# Designing a minibinder for a GIY-YIG catalytic domain-containing protein

The target is a GIY-YIG catalytic domain-containing protein from Alcaligenaceae.

Target sequence: MLVTYIYVYKLNNGCYYVGRTTRPHRRYNQHETGKGSAWTRLHGGAVLVECIPKTVKDEDEADAAENIKTLQLMQRYGWQKVRGGWFCGVDEVQTEKNLRHHGVFDLVAFPPPNPRIR

Starting binder sequence: MKESAIIKVKLVEKYKELKSKGLSSYDFAIEFFDFLYEHLFDFFRYFKENFPDGAKRKKRLVSLMAQLINGIRSKDEKKYDKAIKEILKLVLN

The two are predicted to dock like this:
């Protein structure tokens, strides 16, 4: 059993980045916080808003937790505004193709709801 | 039983747990949706490994989950209750 942390950065322009780390206390090390991601650099203004421990069996379950969190935020805030996990590339056309490839686009393709509603 | 089929057992157990809480139909739908989402890839694996039409079942689940959240957001009880019933039918049969 492993412990991994699923973290969320809020960026400028209502954008978000989701990642994972085994070292959550290294948030002041920008190489470990997702601030080095192309998405995070593109939008800037990164503020850590969530960091949740997950006990997982292996790296595959850690990837699943990261991907589920990414999809949850995509549904809440708009898939165009969120990156992470399998969906970490900046390009919107390629991100849509990835969402369709994984069979999840229809779940996150809806217009974003009022942020106070699931 | 394949490890991927454990999610079927977990779904039945979760349904019973949520029913025992005395939740409104609306709150039940929210917690049921959250469970489905948390285990999304477990359901995908279950369909892939246990059904010759697994790809079709995966597509159906995603469509039904979209209907479920739409019903929740619009507070349309008929819509989210129907989606829950169809999801249960899809997974358990």
């Amino acid at each position: 059993m492993l412990v991994t942390y699923i973290y969320v950065y809020k960026l400028n322009n209502g954008c978000y980045y989701v990642g994972r780390t085994t070292r959550p206390h290294r948030r002041y090390n920008q190489h470990e916080t997702g601030k080095g991601s192309a998405w995070t650099r593109l939008h800037g203004g990164a503020v850590l808003v969530e960091c949740i421990p997950k006990t997982v069996k292996d790296e595959d379950e850690a990837d699943a937790a990261e991907n589920i969190k990414t999809l949850q935020l995509m549904q809440r805030y708009g898939w165009q505004k969120v990156r992470g996990g399998w969906f970490c590339g900046v390009d919107e056309v390629q991100t849509e193709k990835n969402l369709r490839h994984h069979g999840v686009f229809d779940l996150v393709a809806f217009p974003p709801p009022n942020p106070r509603i699931r | 039983m394949k490890e991927s089929a454990i999610i079927k057992v977990k779904l039945v157990e979760k349904y019973k747990e949520l029913k025992s809480k005395g939740l409104s139909s609306y709150d039940f739908a929210i917690e049921f949706f959250d469970f489905l989402y948390e285990h999304l890839f477990d359901f995908f694996r279950y369909f892939k490994e246990n059904f010759p039409d697994g790809a079709k079942r995966k597509k159906r689940l995603v469509s039904l989950m979209a209907q479920l959240i739409n019903g929740i957001r619009s507070k349309d009880e008929k819509k989210y209750d129907k989606a829950i019933k169809e999801i249960l039918k899809l997974v358990l049969n």

Every structure and outcome here is a computed prediction, not a measurement.

## 1. L61F

Q: Does L61F represent a predicted improvement in binding over the starting design?

A: Yes, an improvement. Position 61, in the binder's helix 3, has no lasting contact with the target as either leucine or phenylalanine, so the contacts do not explain the gain. The larger ring may help the binder's own packing. This mutant becomes the reference, the design on which further substitutions are made.

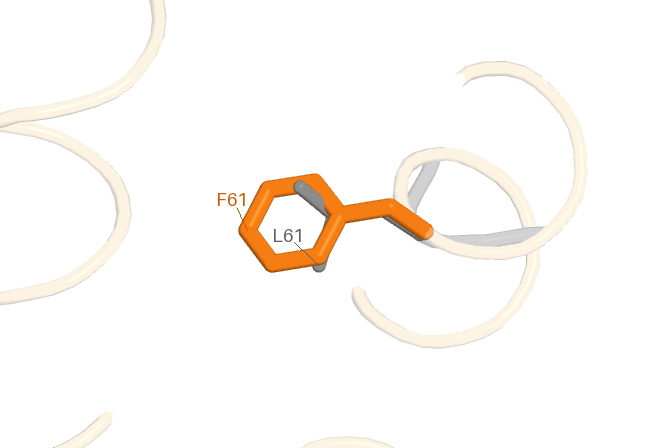
Binder substitution L61F, with the old side chain gray and the new one orange; target residues, blue in these close-ups, are too distant to be drawn here. The close-ups each come from a single predicted structure, whose polar contacts are dashed; a bond that most other predictions lack is treated as absent in the text.

## 2. Y37L

Q: Is the Y37L mutant predicted to bind more tightly or more loosely than the reference?

A: More tightly. In the binder's helix 2, Y37 hydrogen-bonds to the backbone of target L71 and rests against L71, Q72, Q75 and L107. Leucine keeps only Q72.

Elsewhere, binder E38 gains a hydrogen bond to target Q72, binder A66 meets target D106, and binder I69 moves from target R118 to Q75. Binder R73 loses its contacts with target F110 and P112. A smaller side chain may let the neighbours settle more favorably. Y37L joins L61F in the reference.

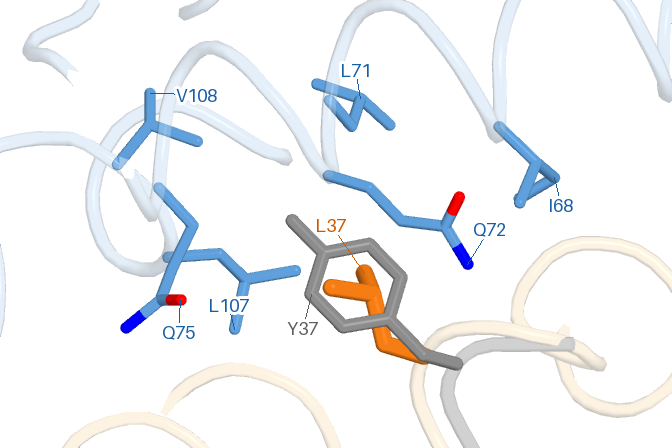
Y37L beside target I68, L71, Q72, Q75, L107 and V108.

## 3. N70R

Q: Does N70R leave the target more firmly bound in the model?

A: No, about as firmly. Asparagine and arginine at this helix 3 position both lie against target F110. The added length and charge find no new partner, and the reference keeps N70.

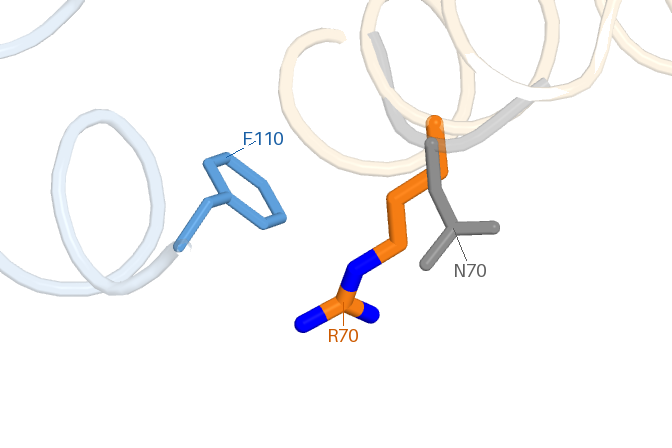
N70R beside target F110.

## 4. E3Q

Q: Does E3Q make this a weaker binder in the prediction?

A: No, binding is essentially unchanged. E3, in the binder's helix 1, forms a salt bridge with K57 in a target loop, and neutral glutamine loses it. Binder R73 trades target P113 for P111, and binder N70 leaves target F110. The salt bridge seems to add little, as is common when water competes for the charges. E3 stays.

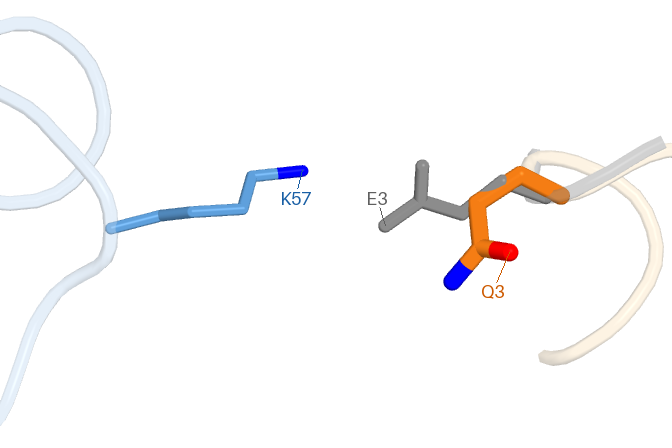
E3Q near target K57.

## 5. V62E

Q: Would the V62E mutant be expected to bind more weakly than the reference, or more strongly?

A: Far more weakly. V62, in the binder's helix 3, makes a hydrophobic contact with target L107. Glutamate touches target G103 instead, and binder R73 loses target P113. The likely cost is replacing a nonpolar fit with a charge that has no partner, close to the target's acidic D106. V62 stays.

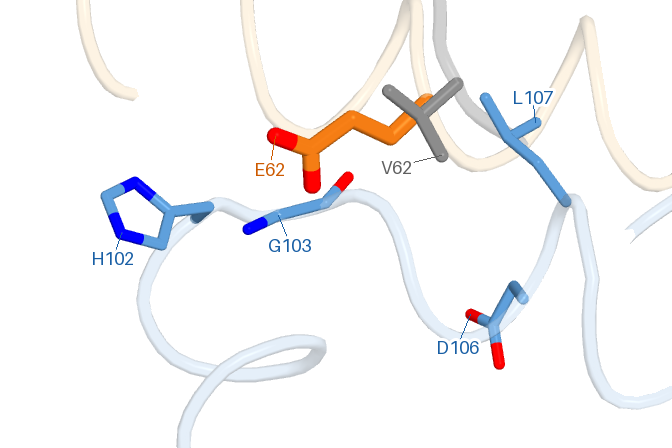
V62E beside target H102, G103, D106 and L107.

## 6. Y26M

Q: Good or bad for predicted binding: Y26M?

A: Neither. Y26, in the binder's helix 2, only grazes target I117, and methionine makes no lasting contact. Binder R73 gains a hydrogen bond to the backbone of target F110 and shifts from P113 to P111, while binder N70 leaves F110. The tyrosine ring apparently contributes little, and the reference is unchanged.

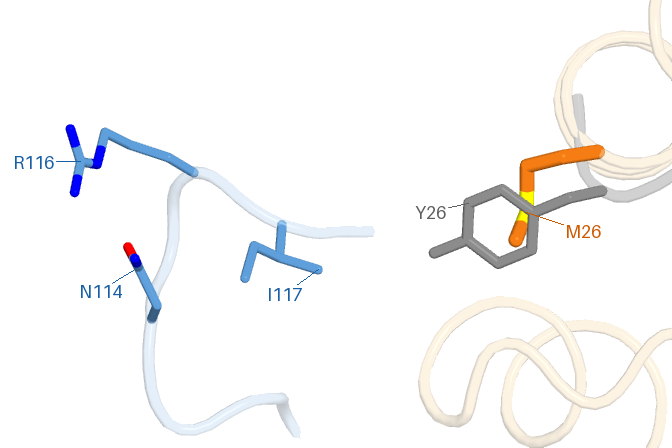
Y26M near target N114, R116 and I117.

## 7. Y26R

Q: Does the Y26R mutant improve on the reference's predicted binding?

A: Yes, it does. Where tyrosine brushes target I117, arginine hydrogen-bonds to the backbone of target R118. Binder R73 bonds to the F110 backbone and moves from P113 to P111 and P112, and binder N70 leaves F110.

Most of those shifts also occur with methionine, without benefit. The new bond from a long, positively charged donor is therefore the likelier cause, perhaps helped by the P112 contact. Y26R is carried forward with L61F and Y37L.

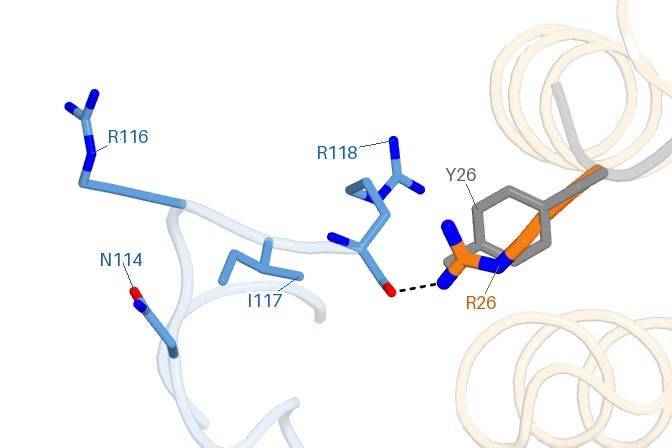
Y26R beside target N114, R116, I117 and R118.

## 8. F44L

Q: Does the F44L mutant bind more tightly or more loosely in the model?

A: More loosely. F44, in the binder's helix 2, leans on target V104, and leucine loses that contact. Binder L40 also leaves target L107, K58 loses its hydrogen bond to target H102, and R73 leaves target P111. Binder N70 and R73 gain packing against target F110, but not enough to compensate. Leucine is hydrophobic too, so the ring's reach and shape probably matter. F44 stays.

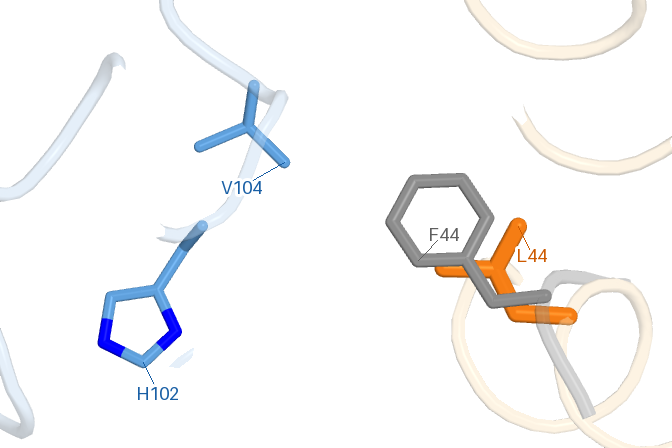
F44L near target H102 and V104.

## 9. E3A

Q: Is the target predicted to be held more firmly with E3A?

A: No, just as firmly. Alanine gives up the salt bridge to target K57, with no other contact changes. Even trimming the side chain to a methyl group has no clear cost, and the reference is unchanged.

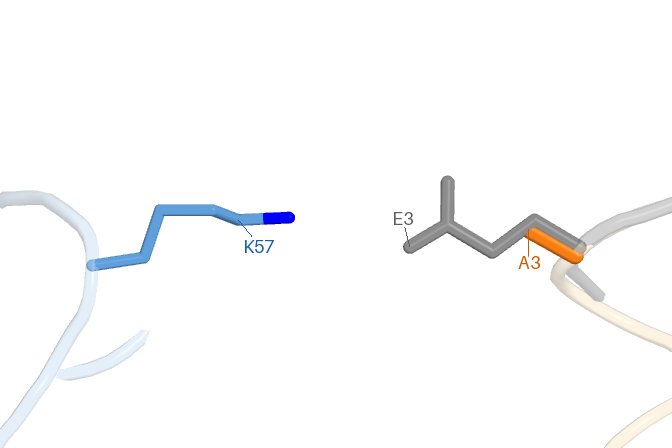
E3A near target K57.

## 10. V62E

Q: Does V62E weaken predicted binding now that the reference carries R26?

A: Yes, greatly. Glutamate again trades target L107 for G103. This time binder E38 loses its hydrogen bond to target Q72, F44 leaves target V104, and K58 loses its bond to target H102, while R73 gains packing against target F110. The side effects differ between the two backgrounds, which points to the shared loss, valine against L107, and the charge replacing it. V62 stays.

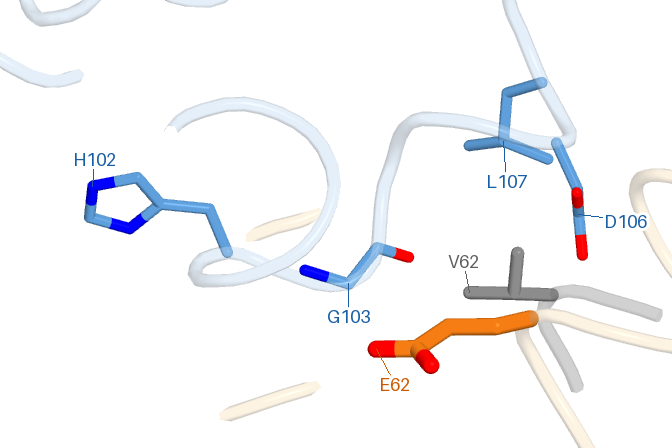
V62E beside target H102, G103, D106 and L107.

## 11. I69L

Q: Would I69L be expected to give weaker or stronger binding?

A: Probably neither. At this helix 3 position, both isoleucine and leucine sit against target Q75. They match in size and hydrophobicity, and the site seems indifferent to where the side chain branches. The reference keeps I69.

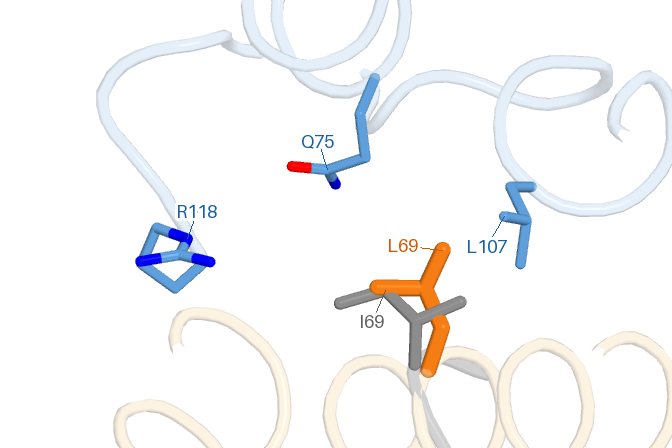
I69L near target Q75, L107 and R118.

## 12. E38I

Q: Is E38I good or bad for computed binding?

A: Bad. E38, in the binder's helix 2, hydrogen-bonds to target Q72, whereas isoleucine only skims I68 and Q72. Binder L40 gains target I68. Farther away, binder R26 and R73 lose their hydrogen bonds to the backbones of target R118 and F110, and R73 packs against F110 instead of P111. Isoleucine branches close to the backbone, which may disturb how the helix sits against the target. E38 stays.

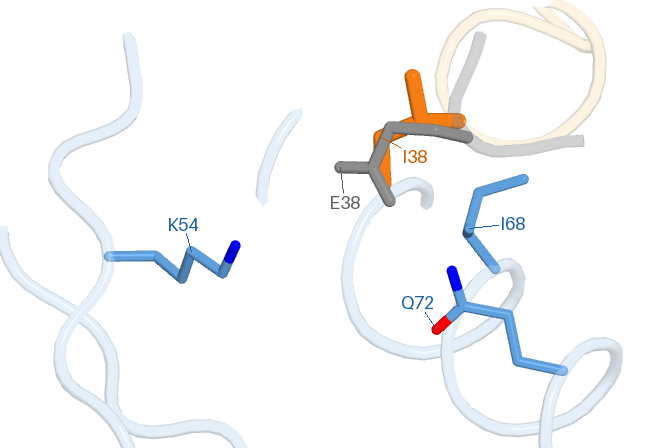
E38I near target K54, I68 and Q72.

## 13. K58N

Q: Does K58N represent an improvement in modelled binding?

A: No; binding is neither better nor worse. K58, in the binder's helix 3, hydrogen-bonds to the backbone of target H102, and the shorter asparagine makes no lasting contact. This bond seems dispensable, so its loss probably does not explain the F44L or V62E results. The reference keeps K58.

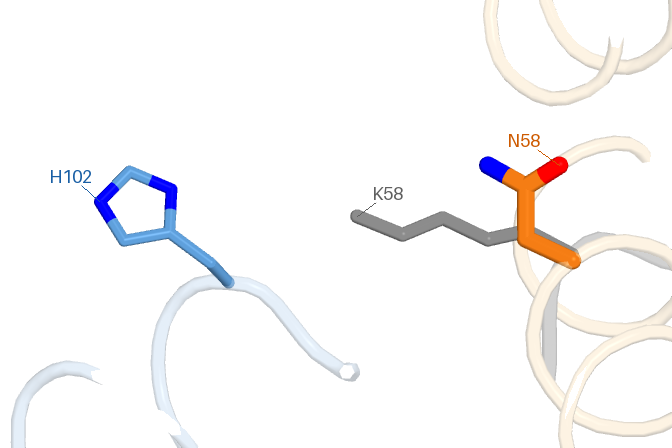
K58N near target H102.

## 14. I30Q

Q: Is the I30Q mutant predicted to bind more tightly than the reference, or more loosely?

A: More loosely. I30, in the binder's helix 2, lies against target R118, and glutamine loses that contact. Binder R26 loses its hydrogen bond to R118 and binder D34 its salt bridge. The bond from binder K58 to target H102 also goes, while binder R73 gains packing against target F110. Isoleucine may provide a nonpolar shelf that positions R118 for its polar partners. I30 stays.

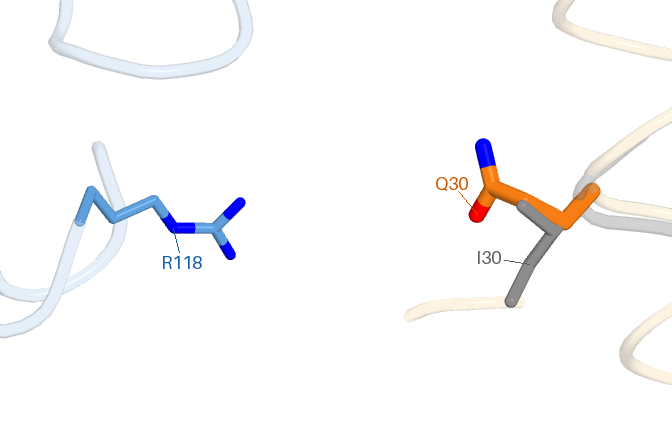
I30Q near target R118.

## 15. E3D

Q: Does E3D leave the target more firmly bound in the prediction?

A: No, about equally. Aspartate keeps the negative charge but is shorter than glutamate, and the salt bridge to target K57 disappears. Once again the loss makes little difference, and the reference is unchanged.

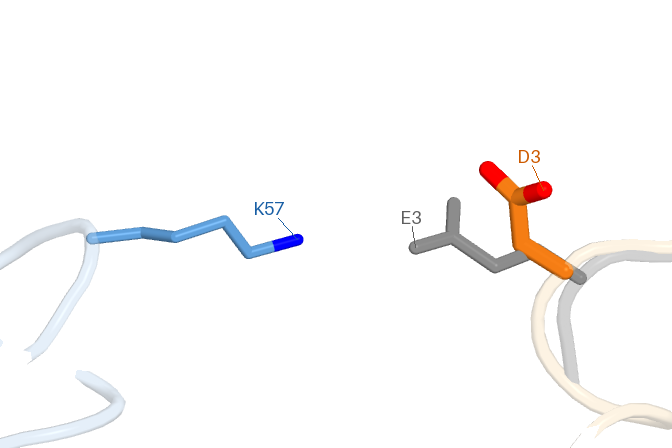
E3D near target K57.

## 16. E38L

Q: Does E38L make this a weaker binder in the model?

A: No, binding is about the same. Like isoleucine, leucine gives up the hydrogen bond to target Q72 and only skims I68 and Q72, but the other contacts survive. Losing that bond therefore cannot by itself explain the E38I result. Leucine branches farther out and suits a helix better, which may account for the difference. E38 stays.

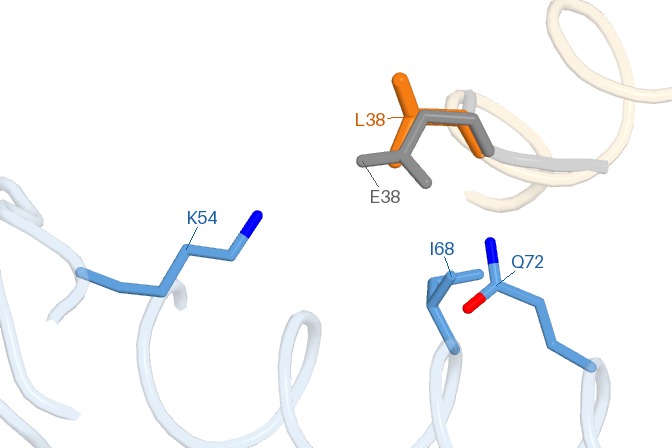
E38L near target K54, I68 and Q72.

## 17. E3F

Q: Would the E3F mutant be expected to bind more weakly or more strongly?

A: Roughly equally. Phenylalanine loses the salt bridge to target K57 and finds no lasting contact of its own. Amide, small, acidic and aromatic replacements all fare alike, suggesting that position 3 is peripheral. The reference is unchanged.

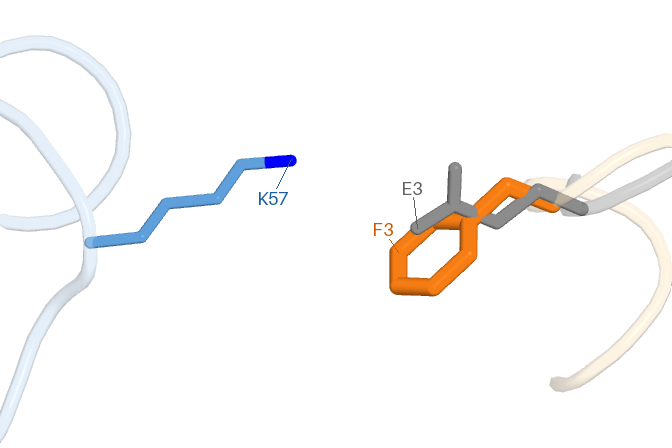
E3F near target K57.

## 18. I30E

Q: Good or bad for predicted binding: I30E?

A: Bad. Glutamate loses isoleucine's contact with target R118 and only brushes R116. Binder D34 gains a salt bridge to R116 and binder R73 meets target P115, but binder R26, K58 and R73 lose their hydrogen bonds to the backbones of target R118, H102 and F110. An acid might seem a natural partner for arginine, yet both polar replacements suggest that R118 is better served by a nonpolar surface here. I30 stays.

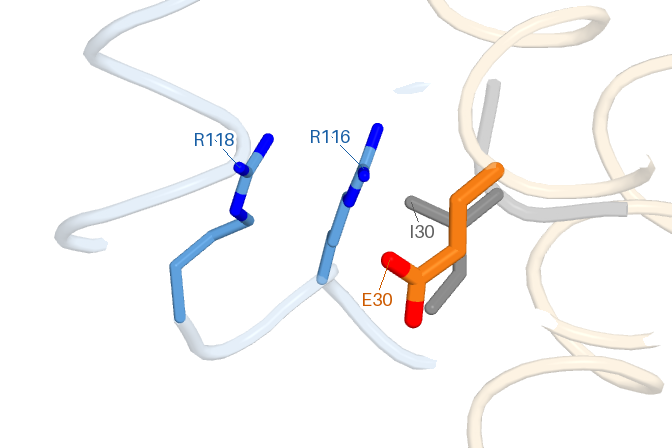
I30E near target R116 and R118.

## The final design

The best design is the mutant from trial 7, which carries L61F, Y37L and Y26R. It is predicted to bind far better than the starting design, and its interface is modelled with confidence.

Final binder sequence: MKESAIIKVKLVEKYKELKSKGLSSRDFAIEFFDFLLEHLFDFFRYFKENFPDGAKRKKRFVSLMAQLINGIRSKDEKKYDKAIKEILKLVLN

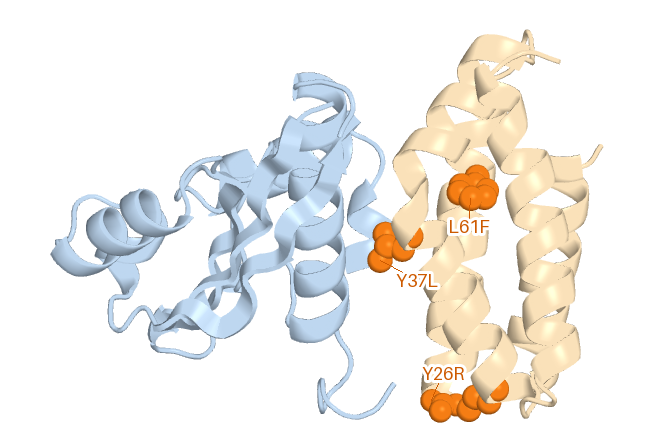
The final complex, with the target pale blue, the binder pale orange and the side chains that differ from the start shown as orange spheres.

## What this target wants from a binder

The predictions favor hydrophobic side chains from binder helices 2 and 3 against target V104 and L107: valine at position 62 and the aromatic ring at 44. Binder L40 and M65 also meet L107, F41 covers target A64, N67, I68 and W86, and F33 rests on target Q75, although no mutant tests these residues.

At target R118, the predictions favor nonpolar I30 beside a long hydrogen-bond donor, R26. Binder D34 adds a salt bridge there, and R73 engages target Q75, F110, P111 and P112, both also untested. Leucine is preferred to tyrosine at binder position 37, and phenylalanine to leucine at 61, despite its lack of target contact.

Binder position 3 accepts varied side chains, and K58N, I69L, N70R and E38L are all tolerated, so not every salt bridge or hydrogen bond needs preserving. The predictions disfavor glutamate at position 62 most of all, followed by polar or acidic side chains at 30, shrinking F44 to leucine, and isoleucine at 38.